Designing a helical minibinder against a methyltransferase domain protein

A protein surface that mixes aromatic and aliphatic side chains with charged ones asks a binder to exclude water from the former without leaving the latter buried and unpaired. A largely helical site on a methyltransferase type 11 domain-containing protein, from a marine sediment metagenome, posed this problem.

The target sequence was: MSELYMLERPDFYDEQSNSLNPLRRWFHRTRHSNVRHLVEKYASKQSIVADIGCGNVVWNHDGQFKVVGIDINPEALQYNLERGRIVRGIVASVDSLTDLEDEAVDLVVCSEVIEHVPNFWSVIEEAYRILKPGGYFIATVPHDTTLSLWGPLFWLQCLYQGYIRQDEYYKQKCGHVNYFSPRTILMYLKASRFQLVEQFNMKRFTIFTVVQKETND

The starting minibinder, two helices joined by a loop, was: SEEEAERADARRKLKVAQKALRLLELIYEIAKNEADPDEEILNIAESLMDQFQDVIREAEAKLAQ

Structure prediction before any mutation:
Amino acid sequence: MSELYMLERPDFYDEQSNSLNPLRRWFHRTRHSNVRHLVEKYASKQSIVADIGCGNVVWNHDGQFKVVGIDINPEALQYNLERGRIVRGIVASVDSLTDLEDEAVDLVVCSEVIEHVPNFWSVIEEAYRILKPGGYFIATVPHDTTLSLWGPLFWLQCLYQGYIRQDEYYKQKCGHVNYFSPRTILMYLKASRFQLVEQFNMKRFTIFTVVQKETND
Amino acid sequence: SEEEAERADARRKLKVAQKALRLLELIYEIAKNEADPDEEILNIAESLMDQFQDVIREAEAKLAQ
């Protein structure tokens, strides 16, 4: 029997939202509903939306928005295309979006992605690059309750020692874990020149941050 | 060529170090303005700023050749 689920099934994220466990079902449905409400607030039906690490694009299940989906799983992209959830699929790593030009989209969604990406800063930089001036970036990450500046400092130490100095110990540590608080995710976004628009939490579980790229001047 | 690779590496390091400094400046300012500033955070942030400044100087020197 092959290990076919090393890549997730095409409908994996739809199944999470339909879990028989009521708390798990609430968690996933609420998160997607919040993303949908933010997209409705900051985009129109004419807008082009990029969804980085898109999975099943549950928030656009009704196909009302024009979405370019980016995911490493081509079967998930095909699933979304067949259901009209995306208008274009790009098979790519989330930190290298070479098939999208500068300033190509009006809004970017990146939901529950960057906590898994070792060089998460590259994802934020790609979001900034592909956004039109004045465009919005909606990022969601799990809430780390430690609420400390030690996280960013440790990550910067690992960046210096691992990436710059090529220390093997730190190369391994830099590739493992990203933790975010409301303050630290905002600091990273501001370091990439985004301006805060709004931020809120889904209880203790998920941080929702909306930021804006500068308008032309 | 080896010189082209060395220059590309220097450009990459310069870009990363400049962004790391921007983040460190934000960390330092937040930590300094807290009601009870953590001296260890401030000292570590300053040390990392010095380290990334050295990276910038080294990369700029290589790119200026």
């Amino acid at each position: 029997m092959s290990e076919l689920y090393m890549l997730e099934r095409p409908d994996f994220y739809d199944e999470q939202s339909n879990s028989l466990n009521p708390l798990r079902r609430w968690f996933h449905r609420t998160r997607h509903s919040n993303v949908r409400h933010l997209v409705e607030k900051y985009a129109s039906k004419q807008s082009i939306v990029a969804d980085i690490g898109c999975g099943n694009v549950v928030w656009n299940h009704d196909g009302q928005f024009k979405v370019v989906g980016i995911d490493i799983n081509p079967e998930a992209l095909q699933y979304n295309l067949e259901r009209g959830r995306i208008v274009r699929g790009i098979v790519a790593s989330v930190d290298s979006l070479t098939d999208l030009e500068d300033e190509a989209v009006d809004l970017v969604v990146c939901s529950e992605v960057i906590e898994h990406v070792p060089n998460f800063w590259s994802v934020i930089e790609e979001a900034y690059r592909i956004l039109k001036p004045g465009g919005y970036f909606i990022a969601t990450v799990p809430h780390d309750t430690t609420l400390s500046l030690w996280g960013p400092l440790f990550w910067l130490q690992c960046l210096y020692q691992g990436y710059i100095r090529q220390d093997e110990y730190y190369k391994q540590k830099c590739g493992h874990v990203n933790y975010f608080s409301p303050r630290t995710i905002l600091m990273y976004l501001k370091a990439s020149r985004f301006q805060l628009v709004e931020q809120f939490n889904m209880k203790r579980f998920t941080i929702f941050t909306v930021v804006q790229k500068e308008t032309n001047d | 060529s080896e010189e082209e690779a060395e220059r590309a590496d220097a450009r990459r390091k310069l870009k990363v170090a400049q962004k790391a400094l921007r983040l460190l400046e934000l960390i330092y300012e937040i930590a300094k303005n807290e009601a009870d500033p953590d001296e260890e955070i401030l000292n570590i942030a300053e040390s990392l700023m010095d380290q990334f400044q050295d990276v910038i100087r080294e990369a700029e020197a290589k790119l200026a050749q």

All structures, and all judgements of binding, were computed rather than measured. Each candidate was made from the best design so far, called the reference, and compared with it. The binder had 65 residues, so higher residue numbers always denote the target.

The first candidate carried K62->I in helix 2 of the starting design, which had no reliable placement on the target. The predicted effect was that binding became neither stronger nor weaker. The placement remained uncertain, leaving no contacts to interpret, and lysine was retained.

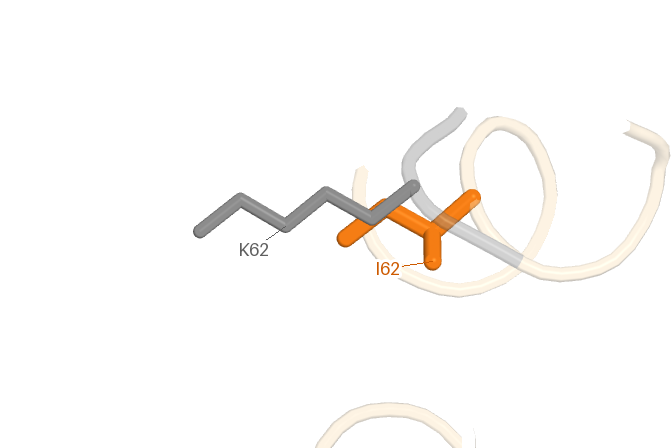
K62->I is shown with the old side chain gray and the new one orange, with no target residue (blue in the close-ups) near enough to draw. In every panel, a dashed line is a polar contact in that particular model; the text follows the consensus of the predictions, so the two can differ.

E34->K reversed a charge in the loop, at a position without established contacts. It was computed to be neutral for binding relative to the reference. No dependable pose emerged, and glutamate stayed.

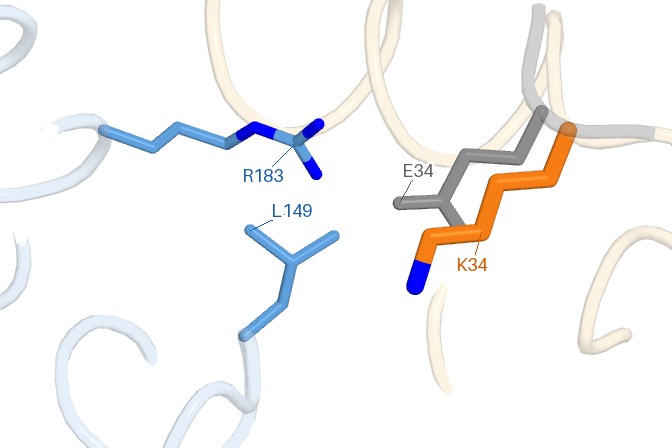
E34->K is shown with target L149 and R183.

K19->Q removed a charge from helix 1, where the lysine's partners were likewise unknown. The prediction was essentially no change from the reference. The binder still could not be placed, and the starting design was kept.

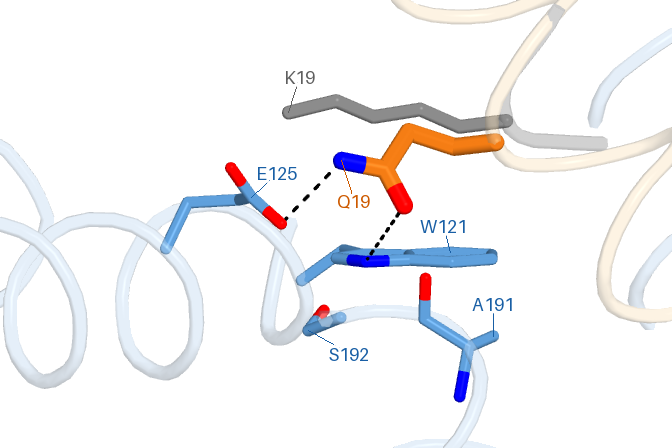
K19->Q is shown with target W121, E125, A191 and S192.

I30->E in helix 1 and I44->F in helix 2 replaced isoleucines with no assignable contacts. Their predicted effect was stronger binding, and this candidate became the reference. In a now well-defined pose, E30 formed a salt bridge with target R183 and lay against L149 and M187, while F44 nestled among W150, L153, F154 and Q157. Charge pairing and aromatic packing plausibly fixed the orientation, although neither substitution was tested alone.

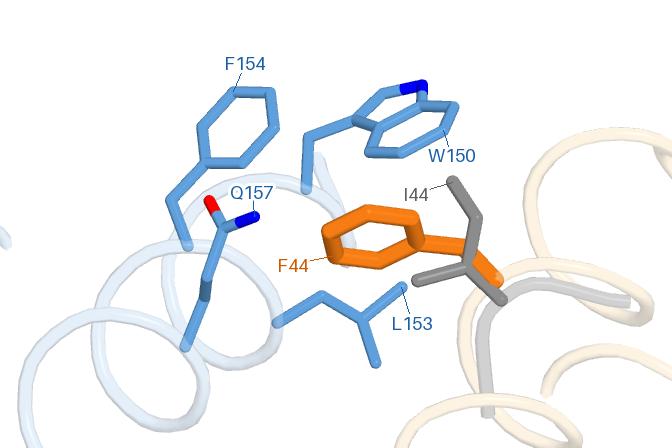
I44->F is shown with target W150, L153, F154 and Q157.

L26->S shortened a helix 1 leucine that only grazed target M187, K190 and A191. It was modelled as detrimental to binding and was discarded. The pose became uncertain again, which the loss of such light contacts did not readily explain.

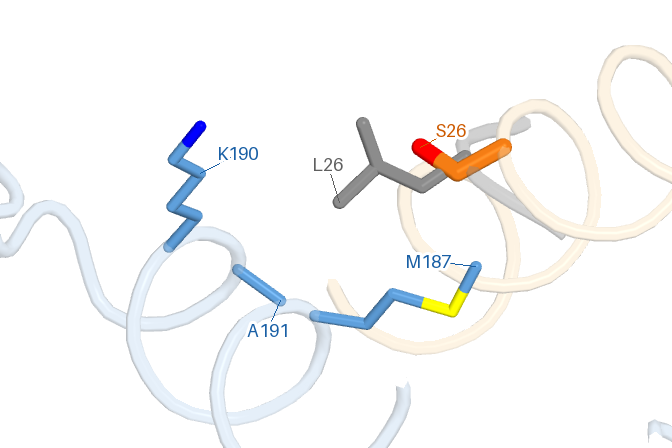
L26->S is shown with target M187, K190 and A191.

The next candidate combined I27->V in helix 1 with I41->L in helix 2. Both isoleucines touched target L149 and L153, with I27 also reaching P152 and I41 reaching W150. The pair was a predicted improvement and was carried forward. The new residues kept those partners, while binder D38 gained a hydrogen bond to W150 and A45 met L153. Farther away, R12 lost its hydrogen bond to the Y163 backbone and V16 left I164. The altered shapes may have seated the loop end more closely.

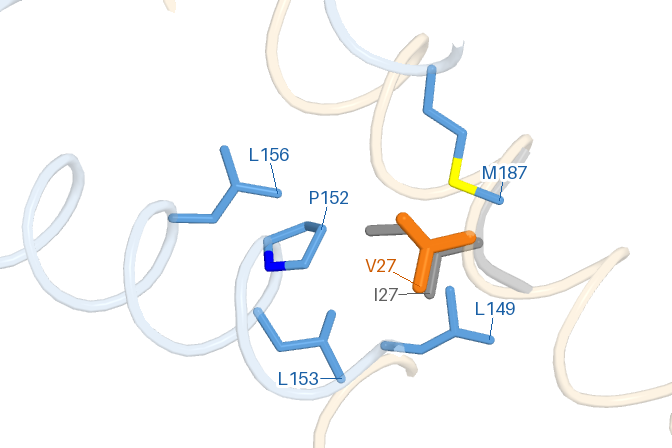
I27->V is shown with target L149, P152, L153, L156 and M187.

V16->M lengthened a helix 1 residue resting on target L159 and Y163. The computed effect was tighter binding, and the substitution joined the reference. Methionine retained those neighbours and added I164, presumably because its flexible nonpolar chain spanned a gap that valine could not.

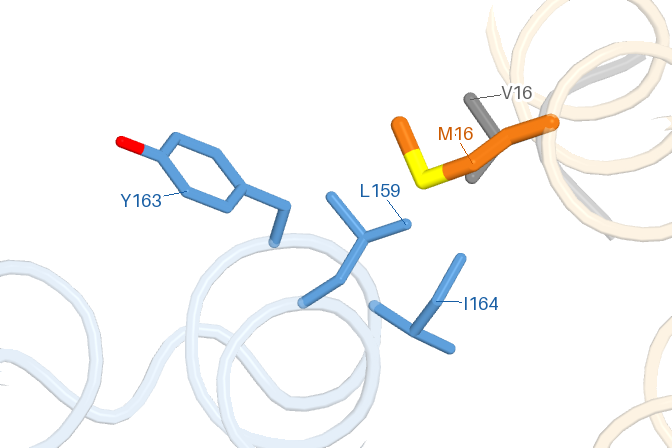
V16->M is shown with target L159, Y163 and I164.

K19->M and Q51->L replaced a helix 1 lysine lying against target W121 and E125 and a helix 2 glutamine touching Y160. Together they were predicted to harm binding and were not adopted. M19 kept W121 but exchanged E125 for W155 and A191, and L51 stayed on Y160. Binder M16 gained W121, whereas L48 lost L156. Either substitution could have been responsible.

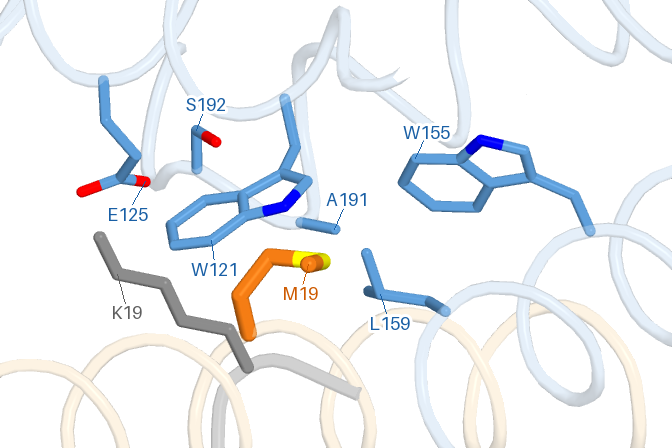
K19->M is shown with target W121, E125, W155, L159, A191 and S192.

K19->M was then made alone, again removing the lysine beside target W121 and E125. This was a predicted regression, so the reference stood. M19 contacted W121, W155 and A191, and M16 reached W121. The added nonpolar contact apparently did not compensate for depriving E125 of a nearby positive charge.

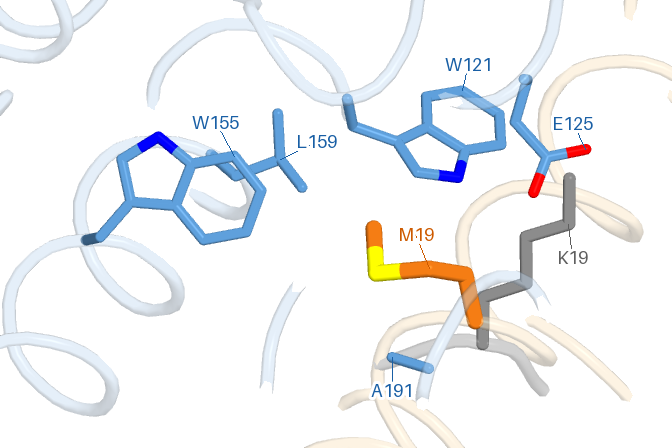
K19->M is shown with target W121, E125, W155, L159 and A191.

In helix 2, E39->Q was paired with Q51->L. E39 had no persistent target contact, while Q51 touched Y160. The predicted effect was weaker binding, and neither was kept. Q39 remained unengaged and L51 still met Y160, but binder L48 and F52 parted from L156. Both candidates containing L51 lost packing at L156, suggesting that this leucine disturbed the seating of helix 2, though it was never isolated.

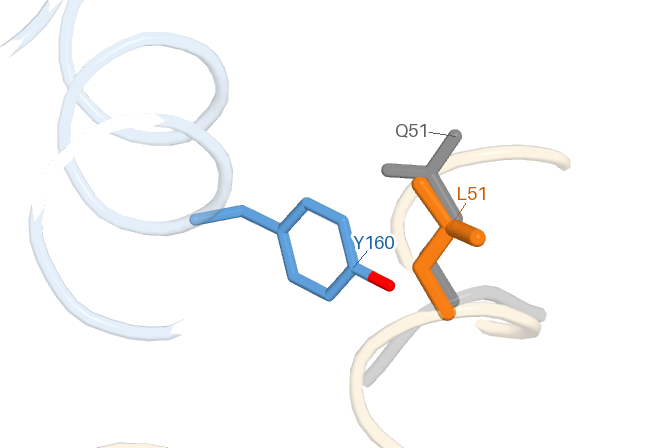
Q51->L is shown with target Y160.

L23->V and L24->Y in helix 1 came with E34->W in the loop. L23 contacted target P152, L156, M187, Y188 and A191, L24 touched L156, and E34 formed a salt bridge with R183. The combination was computed to be very detrimental to binding and was dropped. No reliable pose remained. Crowding by tyrosine and loss of the salt bridge were plausible causes, but the individual effects could not be separated.

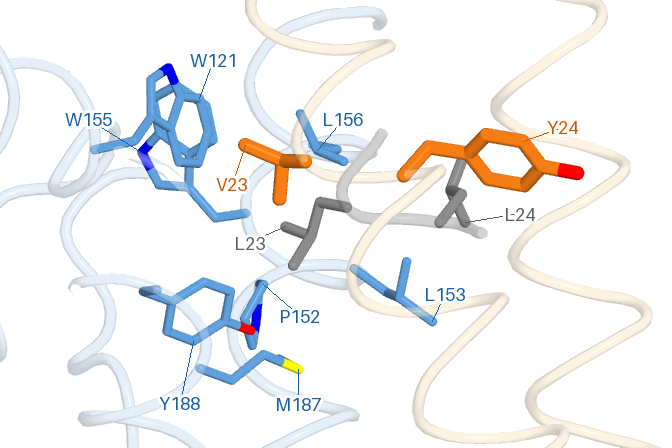
L23->V and L24->Y are shown with target W121, P152, L153, W155, L156, M187 and Y188.

Another candidate brought together K19->M, L23->V and L26->S in helix 1. K19 lay against target W121 and E125, L23 occupied the patch around L156 and Y188, and L26 touched M187 and K190. The prediction was an improvement, and this became the reference. M19 met W121 and W155, V23 kept L156 and Y188, and S26 kept M187. Binder K15 and M16 both reached W121, and K15 formed a salt bridge with E125, although E30 lost packing against L149 and R183.

K19->M and L26->S had each been unfavorable alone, so their effects depended on context. Smaller side chains at 23 and 26 perhaps let the helix settle so that K15 supplied the charge formerly offered by K19.

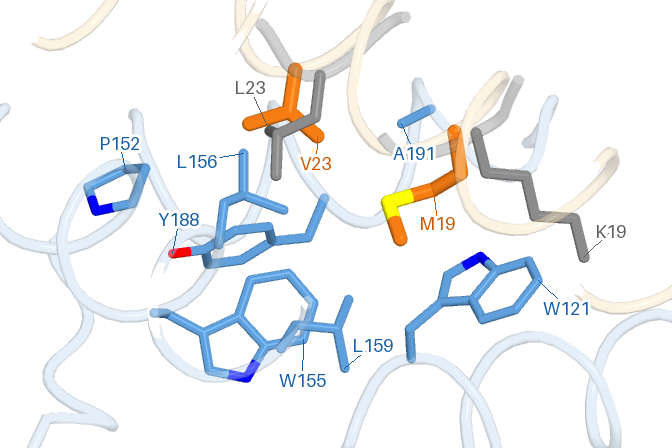
L23->V and K19->M are shown with target W121, P152, W155, L156, L159, Y188 and A191.

A20->M and V23->Y enlarged helix 1 residues that faced target L156, with V23 also touching Y188. The modelled effect was much weaker binding, and both were rejected. The binder could no longer be placed with confidence, probably because this closely fitted region lacked room for the combined bulk.

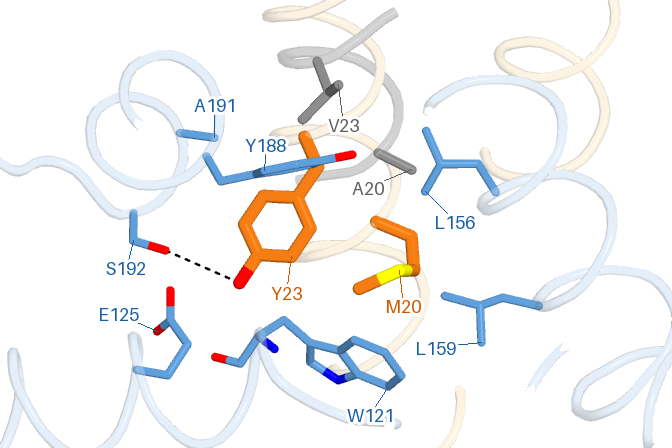
V23->Y and A20->M are shown with target W121, E125, L156, L159, Y188, A191 and S192.

V55->T introduced a hydroxyl where helix 2 rested on target Y160 and I164. It was predicted to be unfavorable for binding, and valine stayed. T55 kept I164 but lost Y160, while binder R12 regained its hydrogen bond to the Y163 backbone. Since threonine and valine are similar in shape, the cost plausibly came from putting a polar group on a hydrophobic patch.

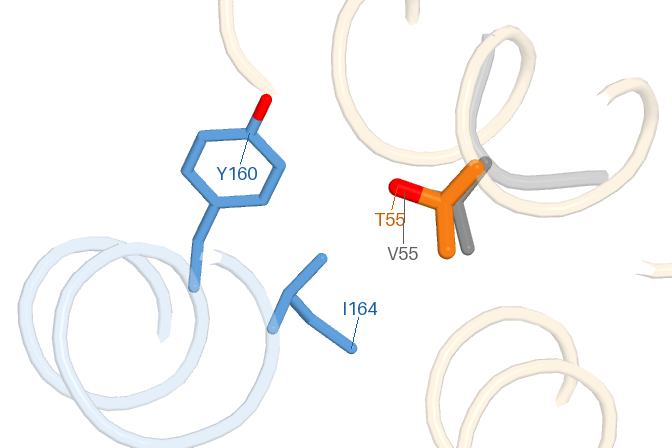
V55->T is shown with target Y160 and I164.

L48->F replaced a helix 2 leucine contacting target L153, L156 and Q157. The result was a predicted step back, leaving the reference unchanged. F48 lacked the L156 contact, F44 lost L153 and Q157, and A45 lost L153, although D38 gained packing against W150. The rigid ring may have propped its neighbours away from the surface.

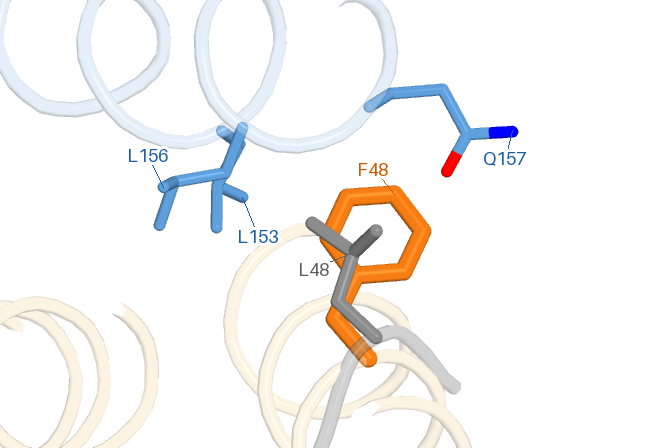
L48->F is shown with target L153, L156 and Q157.

L41->D and L48->M altered helix 2, where L41 lay against target L149, W150 and L153, and L48 against L153, L156 and Q157. The predicted effect was far weaker binding, and the pair was discarded. No trustworthy pose survived. Burying aspartate among hydrophobic residues seemed costly, but a contribution from methionine could not be excluded.

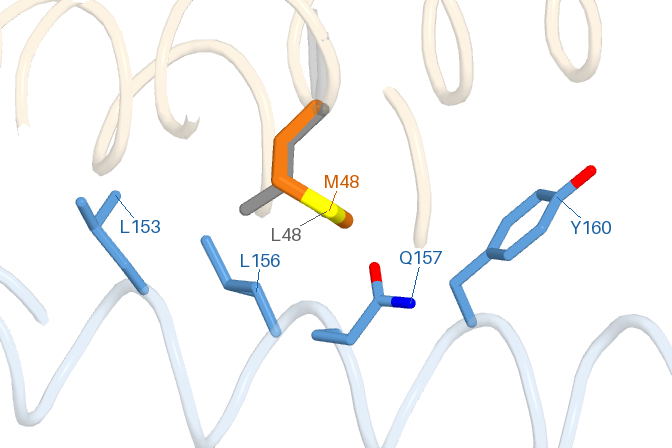
L48->M is shown, laid onto the earlier design's pose, with target L153, L156, Q157 and Y160.

The best design overall carried V16->M, K19->M, L23->V, L26->S, I27->V, I30->E, I41->L and I44->F. It had a confidently modelled interface and was predicted to bind far better than the start.

Its sequence was: SEEEAERADARRKLKMAQMALRVLESVYEEAKNEADPDEELLNFAESLMDQFQDVIREAEAKLAQ

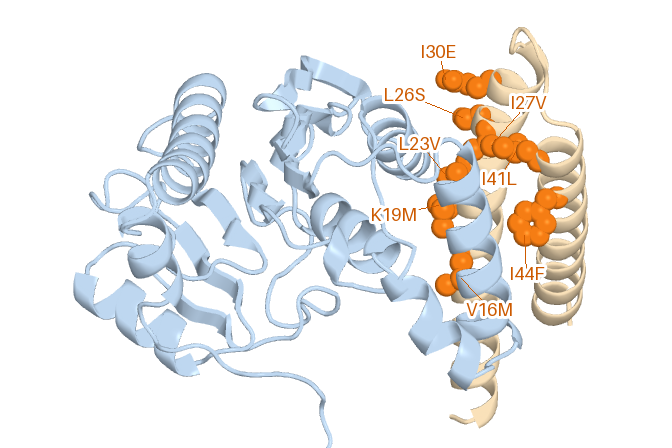
The final complex is shown with the target pale blue, the binder pale orange and the side chains that differ from the start as orange spheres.

Taken together, the predictions favored a fitted hydrophobic face with polar partners at its edges. On binder helix 2, this meant leucine at 41 and an aromatic ring at 44 against target W150 and L153, leucine at 48 beside L156, and nonpolar F52 and V55 over Y160. On helix 1, it meant methionines at 16 and 19 near W121, with compact residues at 20, 23, 26 and 27. At the rim, binder K15 paired with E125, E30 and E34 paired with R183, and D38 hydrogen-bonded to W150.

The predictions disfavored phenylalanine at 48, threonine at 55 and removal of the positive charge near target E125 without a replacement. They also disfavored combinations containing added bulk at 20, 23 or 24, aspartate at 41 or leucine at 51. Methionine at 19 and serine at 26 were favored only when introduced together with valine at 23.